Scientist: A phenylalanine on a loop stands out in this site on a periplasmic protein from Sulfurospirillum. The binder is an antibody Fv.

The target: MMIRIFLSLIMALSAYSAQKSQDIEIPRTAYKDIYKYYLLEVGKQATVNYVVLRRQSFDTILYIKAEINCPSRYFRQIGYNAKSARNIPANNLTEWYQPAIGTIESDIVSYVCR

The starting design: VH: EVQLVQSGAEVKKPGSSVKVSCKASGYTFTDYYISWVRQAPGQGLEWMGVIDPKDGGTNYAQKFQGRVTITADESTSTAYMELSSLRSEDTAVYYCARLSAIRYKGSIYWGQGTLVTVSS VL: NFMLTQPHSVSESPGKTVTISCTRSSGSILITKVQWYQQRPGSAPTTVIYEDNKRSSGVPDRFSGSIDSSSNSASLTISGLKTEDEADYYCQSGDSVLGTLVFGGGTKLTVL

In silico complex, binder last:
Amino acid sequence: MMIRIFLSLIMALSAYSAQKSQDIEIPRTAYKDIYKYYLLEVGKQATVNYVVLRRQSFDTILYIKAEINCPSRYFRQIGYNAKSARNIPANNLTEWYQPAIGTIESDIVSYVCR
Amino acid sequence: EVQLVQSGAEVKKPGSSVKVSCKASGYTFTDYYISWVRQAPGQGLEWMGVIDPKDGGTNYAQKFQGRVTITADESTSTAYMELSSLRSEDTAVYYCARLSAIRYKGSIYWGQGTLVTVSS
Amino acid sequence: NFMLTQPHSVSESPGKTVTISCTRSSGSILITKVQWYQQRPGSAPTTVIYEDNKRSSGVPDRFSGSIDSSSNSASLTISGLKTEDEADYYCQSGDSVLGTLVFGGGTKLTVL
């Protein structure tokens, strides 16, 4: 489906739209659980991408912040917030690790680093 | 009309397994999550786990992790709960239910319950 | 994870009002929605309140639900009590971190 955009508004709307773009569900490869993960935000600082995800269960939502080093495919969780995707505290820091193939973390890395 | 009809009562020996069925009708089976809840005699309600019938994804309460398996068969619109390594404290009424508030307002329905008795 | 604590029993006379509390032990009661279930002896539970304060279809408006964030609790209020209201009542909420449901211990309502 082709998107038609006027040139004069694209720069300003693109900046705002990139931060508020549609929820994109992370494709899952092998691992099956009740959760669906939606990518809400991607940012970059040096070689590290930070991401904000919404994890939706059958009855609840959790917002998760994580970091990804794309060259190494390393991942770590930073924290979560049950109420808001904003101001996610560093309340669940993990060590950097390379996620095993078939895990959600591996699928997130693959999607973000594609 | 939405209905969740469960299999009949069972008597089991300790160490065995039980598999309870829950046949859904009156709605599109893959559109709603199915939870399993149990109630020991004279006790309260205890959530065991949930399945998304669309893709087979599950989540279990920590207490039952490793002993419970919840499955769904789309072709028969039937969910199943299997509990292994049964003990006498597993004697309870087991319910299937549609408990998700996120997807639908007030769309919460319970099966009639299945008594499982574990005795030697 | 957390517990939902309810009184073991409450009683009141027909025509009066009763309130059943449901207190969350850790984390804010506001994080997830609270449901209330009614269970008559020998029967499966039925839903009376969902999403804190919304009545299920066919539930009379004398049933109401509320949240008190200062006491970290939910309440089910039944006014104009009838003998048919005699039942066990359970509150239920979700655990967003574990992706699980939590039930309260239940309250036996006796209508004198």

Colleague: That is Phe58. Numbering runs sequentially along each chain. Binder residues carry HC or LC, for heavy or light chain, and the rest are the target's. Every complex here is modeled, and every outcome is predicted rather than measured.

Initially, HC Tyr33, HC Trp47, HC Val50 and LC Leu101 surround Phe58, while HC Asp52 and HC Asp55 form salt bridges with Lys36.

Scientist: What does HC S35D, in CDR-H1, do?

Colleague: It ranks far lower than the start. HC Ser35 grazes Phe58, and the mutant has no reliable pose. A charge may be costly to bury beside that ring.

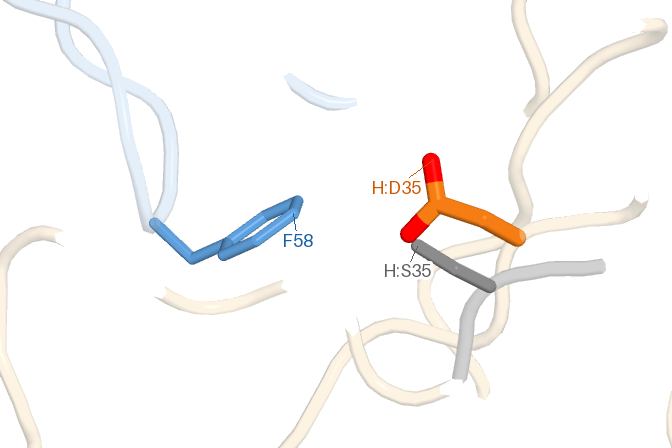
HC S35D near target Phe58, with the old side chain gray, the new one orange and target residues blue. Throughout, dashed lines are the polar contacts of just the one model drawn; only those that persist from model to model count as bonds in the text.

Scientist: And HC I51V with HC G57L, in CDR-H2?

Colleague: Far lower too. HC Ile51 lightly touches Ile34, and HC Gly57 skims Lys32, Asp33 and Ile34. The mutant cannot be placed confidently. Leucine may crowd that loop, but the edits aren't separated.

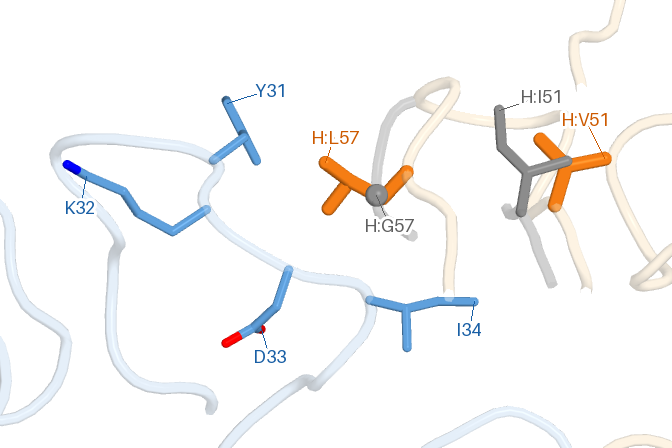
HC G57L and HC I51V with target Tyr31, Lys32, Asp33 and Ile34.

Scientist: How about LC G94S, in CDR-L3?

Colleague: That ranks far higher and becomes the current lead. Glycine only brushes Asp59 and Thr60, whereas serine hydrogen-bonds to Asp59. A small hydroxyl suits a carboxylate, which plausibly explains the gain. Elsewhere, HC Tyr33 gains a hydrogen bond to the Ile34 backbone and HC Leu99 meets Phe58, while HC Trp47 leaves Phe58 and LC Leu101 leaves Asp59.

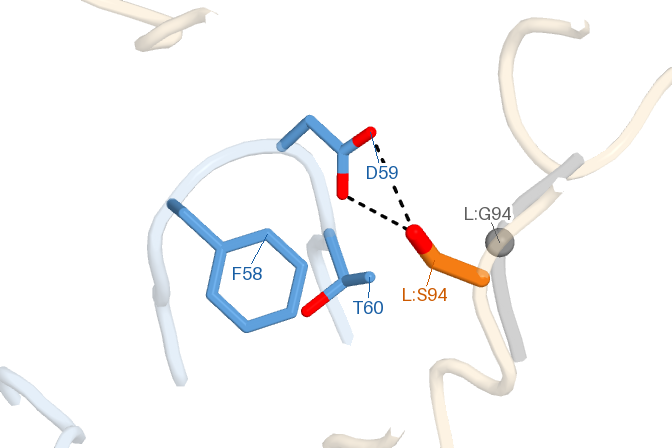
LC G94S with target Phe58, Asp59 and Thr60.

Scientist: What happens with HC V50W, in CDR-H2?

Colleague: It ranks far lower than the current lead. Valine rests against Ile34 and Phe58, and tryptophan yields no dependable pose. Both are hydrophobic, so size is the likely problem.

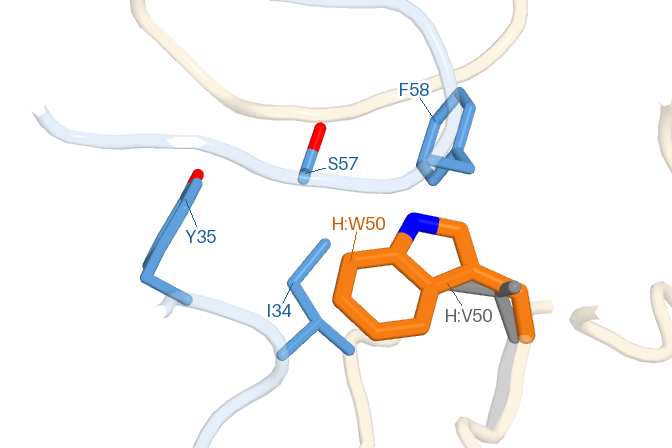
HC V50W laid onto the lead's pose, with target Ile34, Tyr35, Ser57 and Phe58.

Scientist: And HC D52Y in CDR-H2, with HC A101S in CDR-H3?

Colleague: The pair ranks higher, so both edits carry forward. HC Tyr52 gives up the salt bridge and only grazes Lys36, while HC Lys54 now brings a like charge near that lysine. HC position 101 brushes Phe58 before and after. These contacts don't explain the improvement.

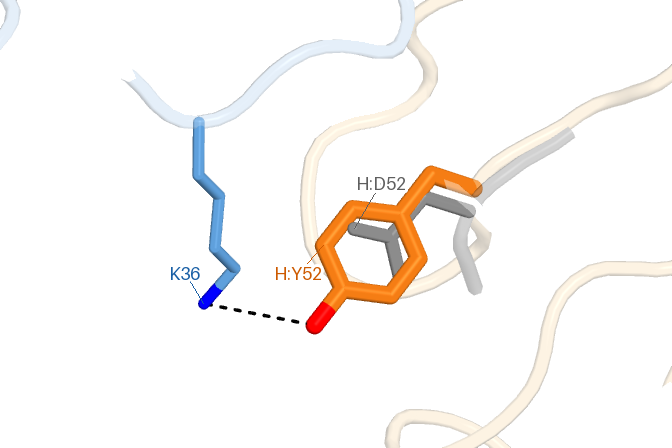
HC D52Y beside target Lys36.

Scientist: What about HC S100W, in CDR-H3, with LC S94M?

Colleague: This mutant ranks far lower, without a trustworthy pose. Methionine cannot replace the hydrogen bond from LC Ser94 to Asp59, and tryptophan may not fit where HC Ser100 skims Phe58 and Asp59. Either could be responsible.

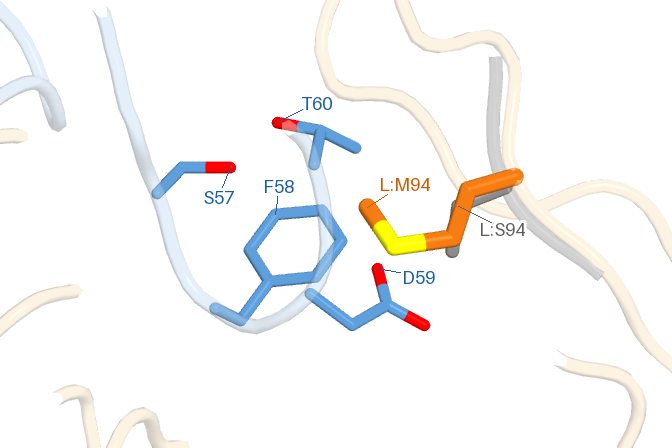
LC S94M laid onto the lead's pose, with target Ser57, Phe58, Asp59 and Thr60.

Scientist: How does HC D55S, in CDR-H2, fare?

Colleague: It ranks far lower. In the current lead, HC Asp55 lies against Tyr31. Serine instead makes a backbone hydrogen bond with Lys32, and the pose shifts. HC Tyr33 trades its bond to the Ile34 backbone for one to Asp59, and HC Val50 loses Phe58 as HC Tyr52 reaches it. The rearrangement may cost more than the serine itself.

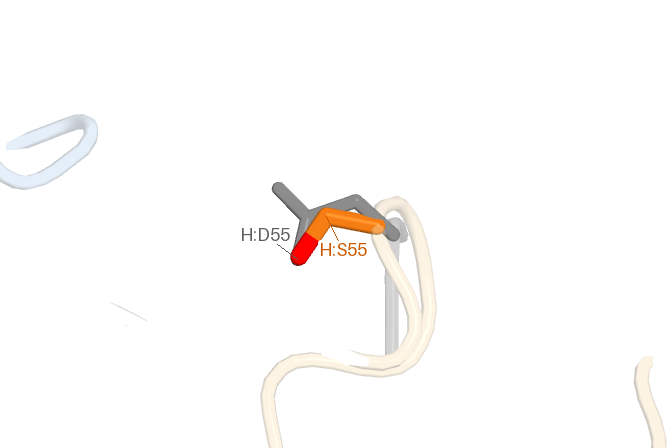
HC D55S, with the old binder laid onto the new pose.

Scientist: And HC L99F, in CDR-H3?

Colleague: Far lower again. Leucine sits against Phe58, but phenylalanine keeps no steady contact with the target. Aromatic rings can pack well together, yet leucine's shape seems to fit better here.

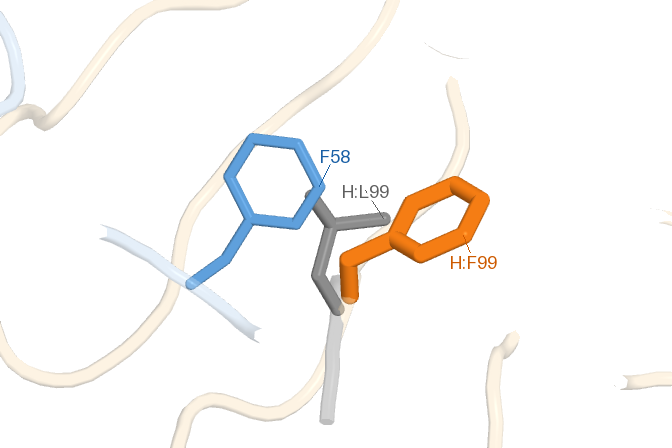
HC L99F near target Phe58.

Scientist: Next door, what does HC S100V do?

Colleague: The mutant ranks far lower. Serine only brushes Phe58 and Asp59, yet valine leaves the pose uncertain. This position may need a small or polar side chain.

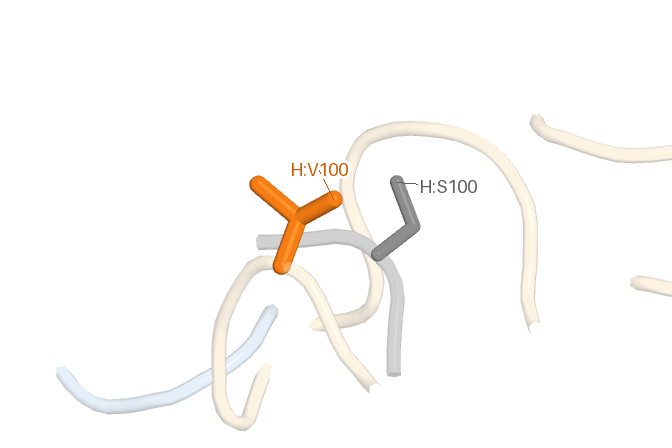
HC S100V laid onto the lead's pose.

Scientist: What about HC G57Y with HC L99D?

Colleague: Together they rank far lower, and no convincing pose emerges. Tyrosine adds bulk where glycine skims Tyr31, Asp33 and Ile34, and aspartate puts a charge where leucine meets Phe58. Both are plausible causes.

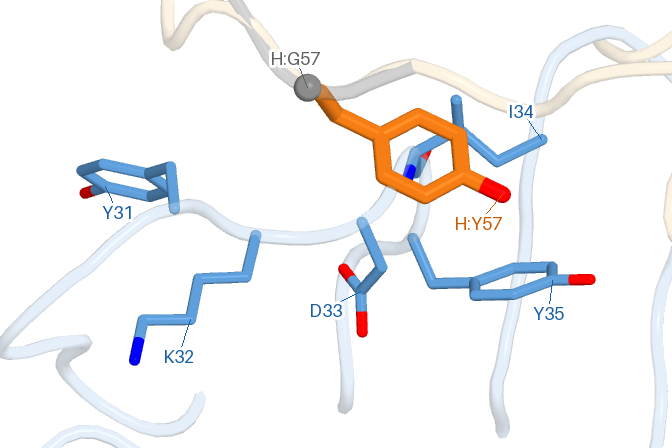
HC G57Y laid onto the lead's pose, with target Tyr31 through Tyr35.

Scientist: And HC D55S with HC I102V, in CDR-H3?

Colleague: That ranks higher and becomes the current lead. HC Ser55 keeps the Tyr31 contact, adds Lys32 and hydrogen-bonds to the Asp33 backbone. Where HC Ile102 meets Gln56, valine also reaches Lys36 and Ser57. HC Tyr52 settles against Tyr31 and Ile34, HC Val50 leaves Ile34, and LC Ser96 exchanges contact with Thr60 for a bond to the Ile61 backbone.

Since HC D55S alone ranks far lower, valine makes the difference when that serine is present, perhaps because a shorter side chain lets both loops settle. Its effect alone is unknown.

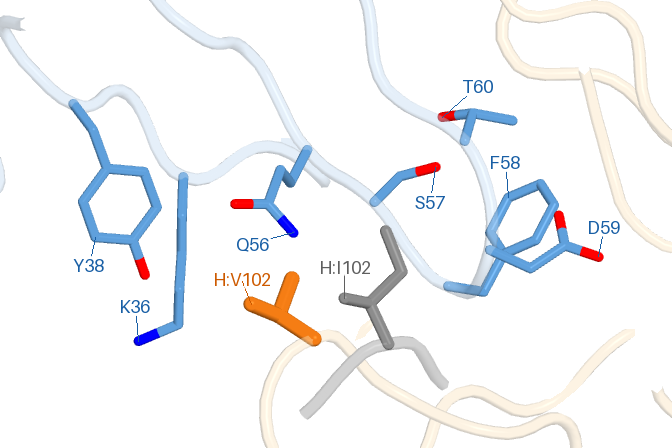
HC I102V with target Lys36, Tyr38 and Gln56 through Thr60.

Scientist: How about HC S101I with LC D95M, in CDR-L3?

Colleague: They rank far lower. HC Ser101 grazes Ser57 and Phe58, and LC Asp95 grazes Thr60. With larger hydrophobic replacements, the binder has no reliable placement. Such light contacts don't reveal which edit matters.

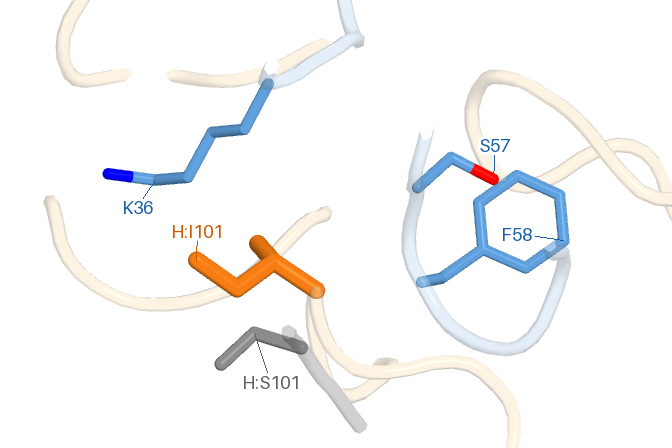
HC S101I laid onto the lead's pose, with target Lys36, Ser57 and Phe58.

Scientist: What comes of HC S55D with LC L98E, in CDR-L3?

Colleague: It ranks lower. HC Asp55 keeps Tyr31 and forms a salt bridge with Lys36, but loses Lys32 and the Asp33 backbone bond. HC Tyr52 comes off Tyr31 and Ile34, though HC Val50 regains Ile34. LC position 98 only brushes Tyr35 either way. The salt bridge may not repay the lost loop contacts, but the glutamate could also contribute.

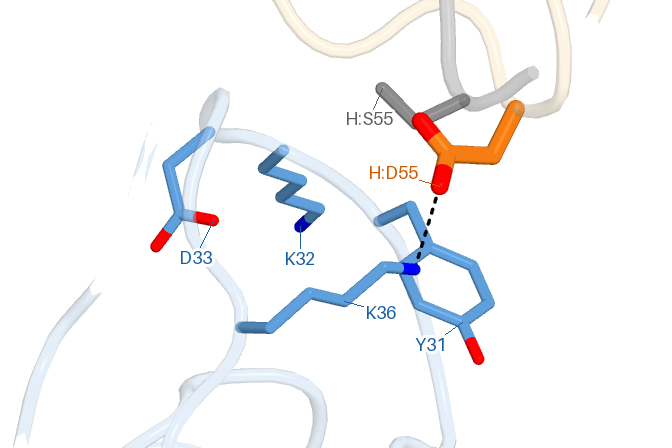
HC S55D with target Tyr31, Lys32, Asp33 and Lys36.

Scientist: And HC S55F with LC D95E?

Colleague: That pair ranks far lower, with its pose unresolved. Phenylalanine adds bulk and lacks serine's hydroxyl for the Asp33 backbone, while glutamate lengthens the side chain beside Thr60. The first change looks harsher, but neither is isolated.

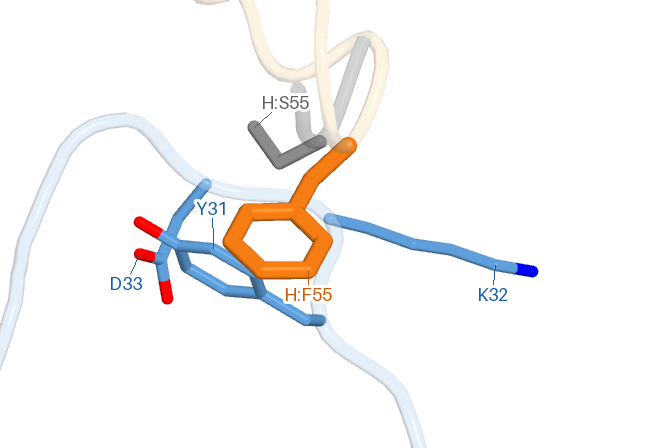
HC S55F laid onto the lead's pose, with target Tyr31, Lys32 and Asp33.

Scientist: What does HC Y33L do in CDR-H1?

Colleague: It ranks far lower. Leucine still meets Ile34 and Phe58 but loses Ser57 and the bond to the Ile34 backbone. HC Ser100 also loses its bond to the Phe58 backbone, though HC Val102 gains one. Hydrophobic contact alone apparently cannot replace tyrosine's reach and hydroxyl.

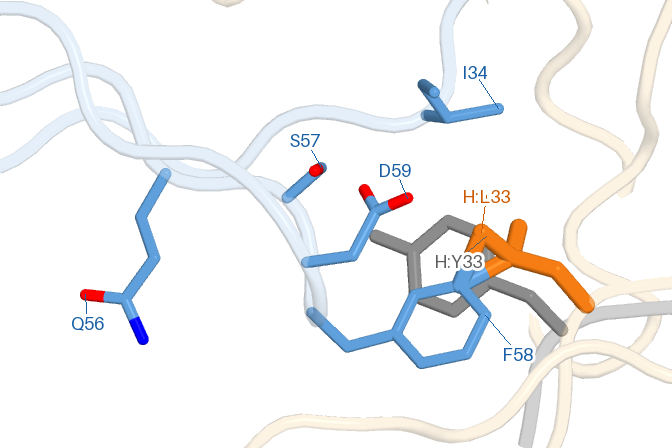
HC Y33L with target Ile34 and Gln56 through Asp59.

Scientist: And HC Y52I?

Colleague: Far lower than the current lead. Tyrosine lies against Tyr31 and Ile34, whereas isoleucine merely skims Asp33 and Ile34. HC Ser55 and HC Ser100 lose their bonds to the target's backbone, despite new CDR-H3 contacts with Phe58. The broad ring probably helps keep those serines in position.

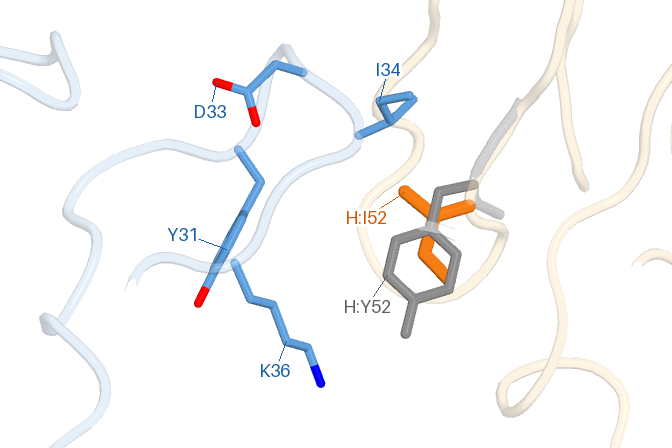
HC Y52I with target Tyr31, Asp33, Ile34 and Lys36.

Scientist: Which design ranks highest overall?

Colleague: The one carrying LC G94S with HC D52Y, HC D55S, HC A101S and HC I102V. It ranks far higher than the start, and its interface is predicted with confidence.

Its sequence: VH: EVQLVQSGAEVKKPGSSVKVSCKASGYTFTDYYISWVRQAPGQGLEWMGVIYPKSGGTNYAQKFQGRVTITADESTSTAYMELSSLRSEDTAVYYCARLSSVRYKGSIYWGQGTLVTVSS VL: NFMLTQPHSVSESPGKTVTISCTRSSGSILITKVQWYQQRPGSAPTTVIYEDNKRSSGVPDRFSGSIDSSSNSASLTISGLKTEDEADYYCQSSDSVLGTLVFGGGTKLTVL

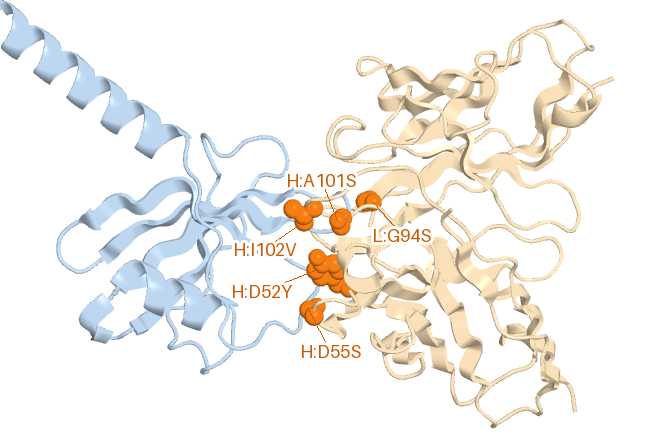
The whole final complex, target pale blue and binder pale orange, with side chains that differ from the start as orange spheres.

Scientist: So what does this target want from a binder?

Colleague: The predictions favor moderately sized aliphatic side chains around Phe58, namely HC Val50, HC Leu99 and LC Leu101. They favor aromatic rings beside Ile34, from HC Tyr33 and HC Tyr52, with the former also bonding to its backbone.

Small hydroxyls supply further hydrogen bonds: LC Ser94 to Asp59, HC Ser100 to the Phe58 backbone, and HC Ser55 to the Asp33 backbone when HC Val102 accompanies it. LC Ser96 and LC Val97 add backbone bonds with Arg55, and LC Ile31 covers Ala82 and Lys83, though no mutant probes those three positions.

The predictions disfavor extra bulk or negative charge around Phe58 and, judging only from paired edits, large residues at HC positions 55, 57 and 101. A close fit along the loop from Tyr31 to Ile34 appears to matter more than salt bridges to Lys36.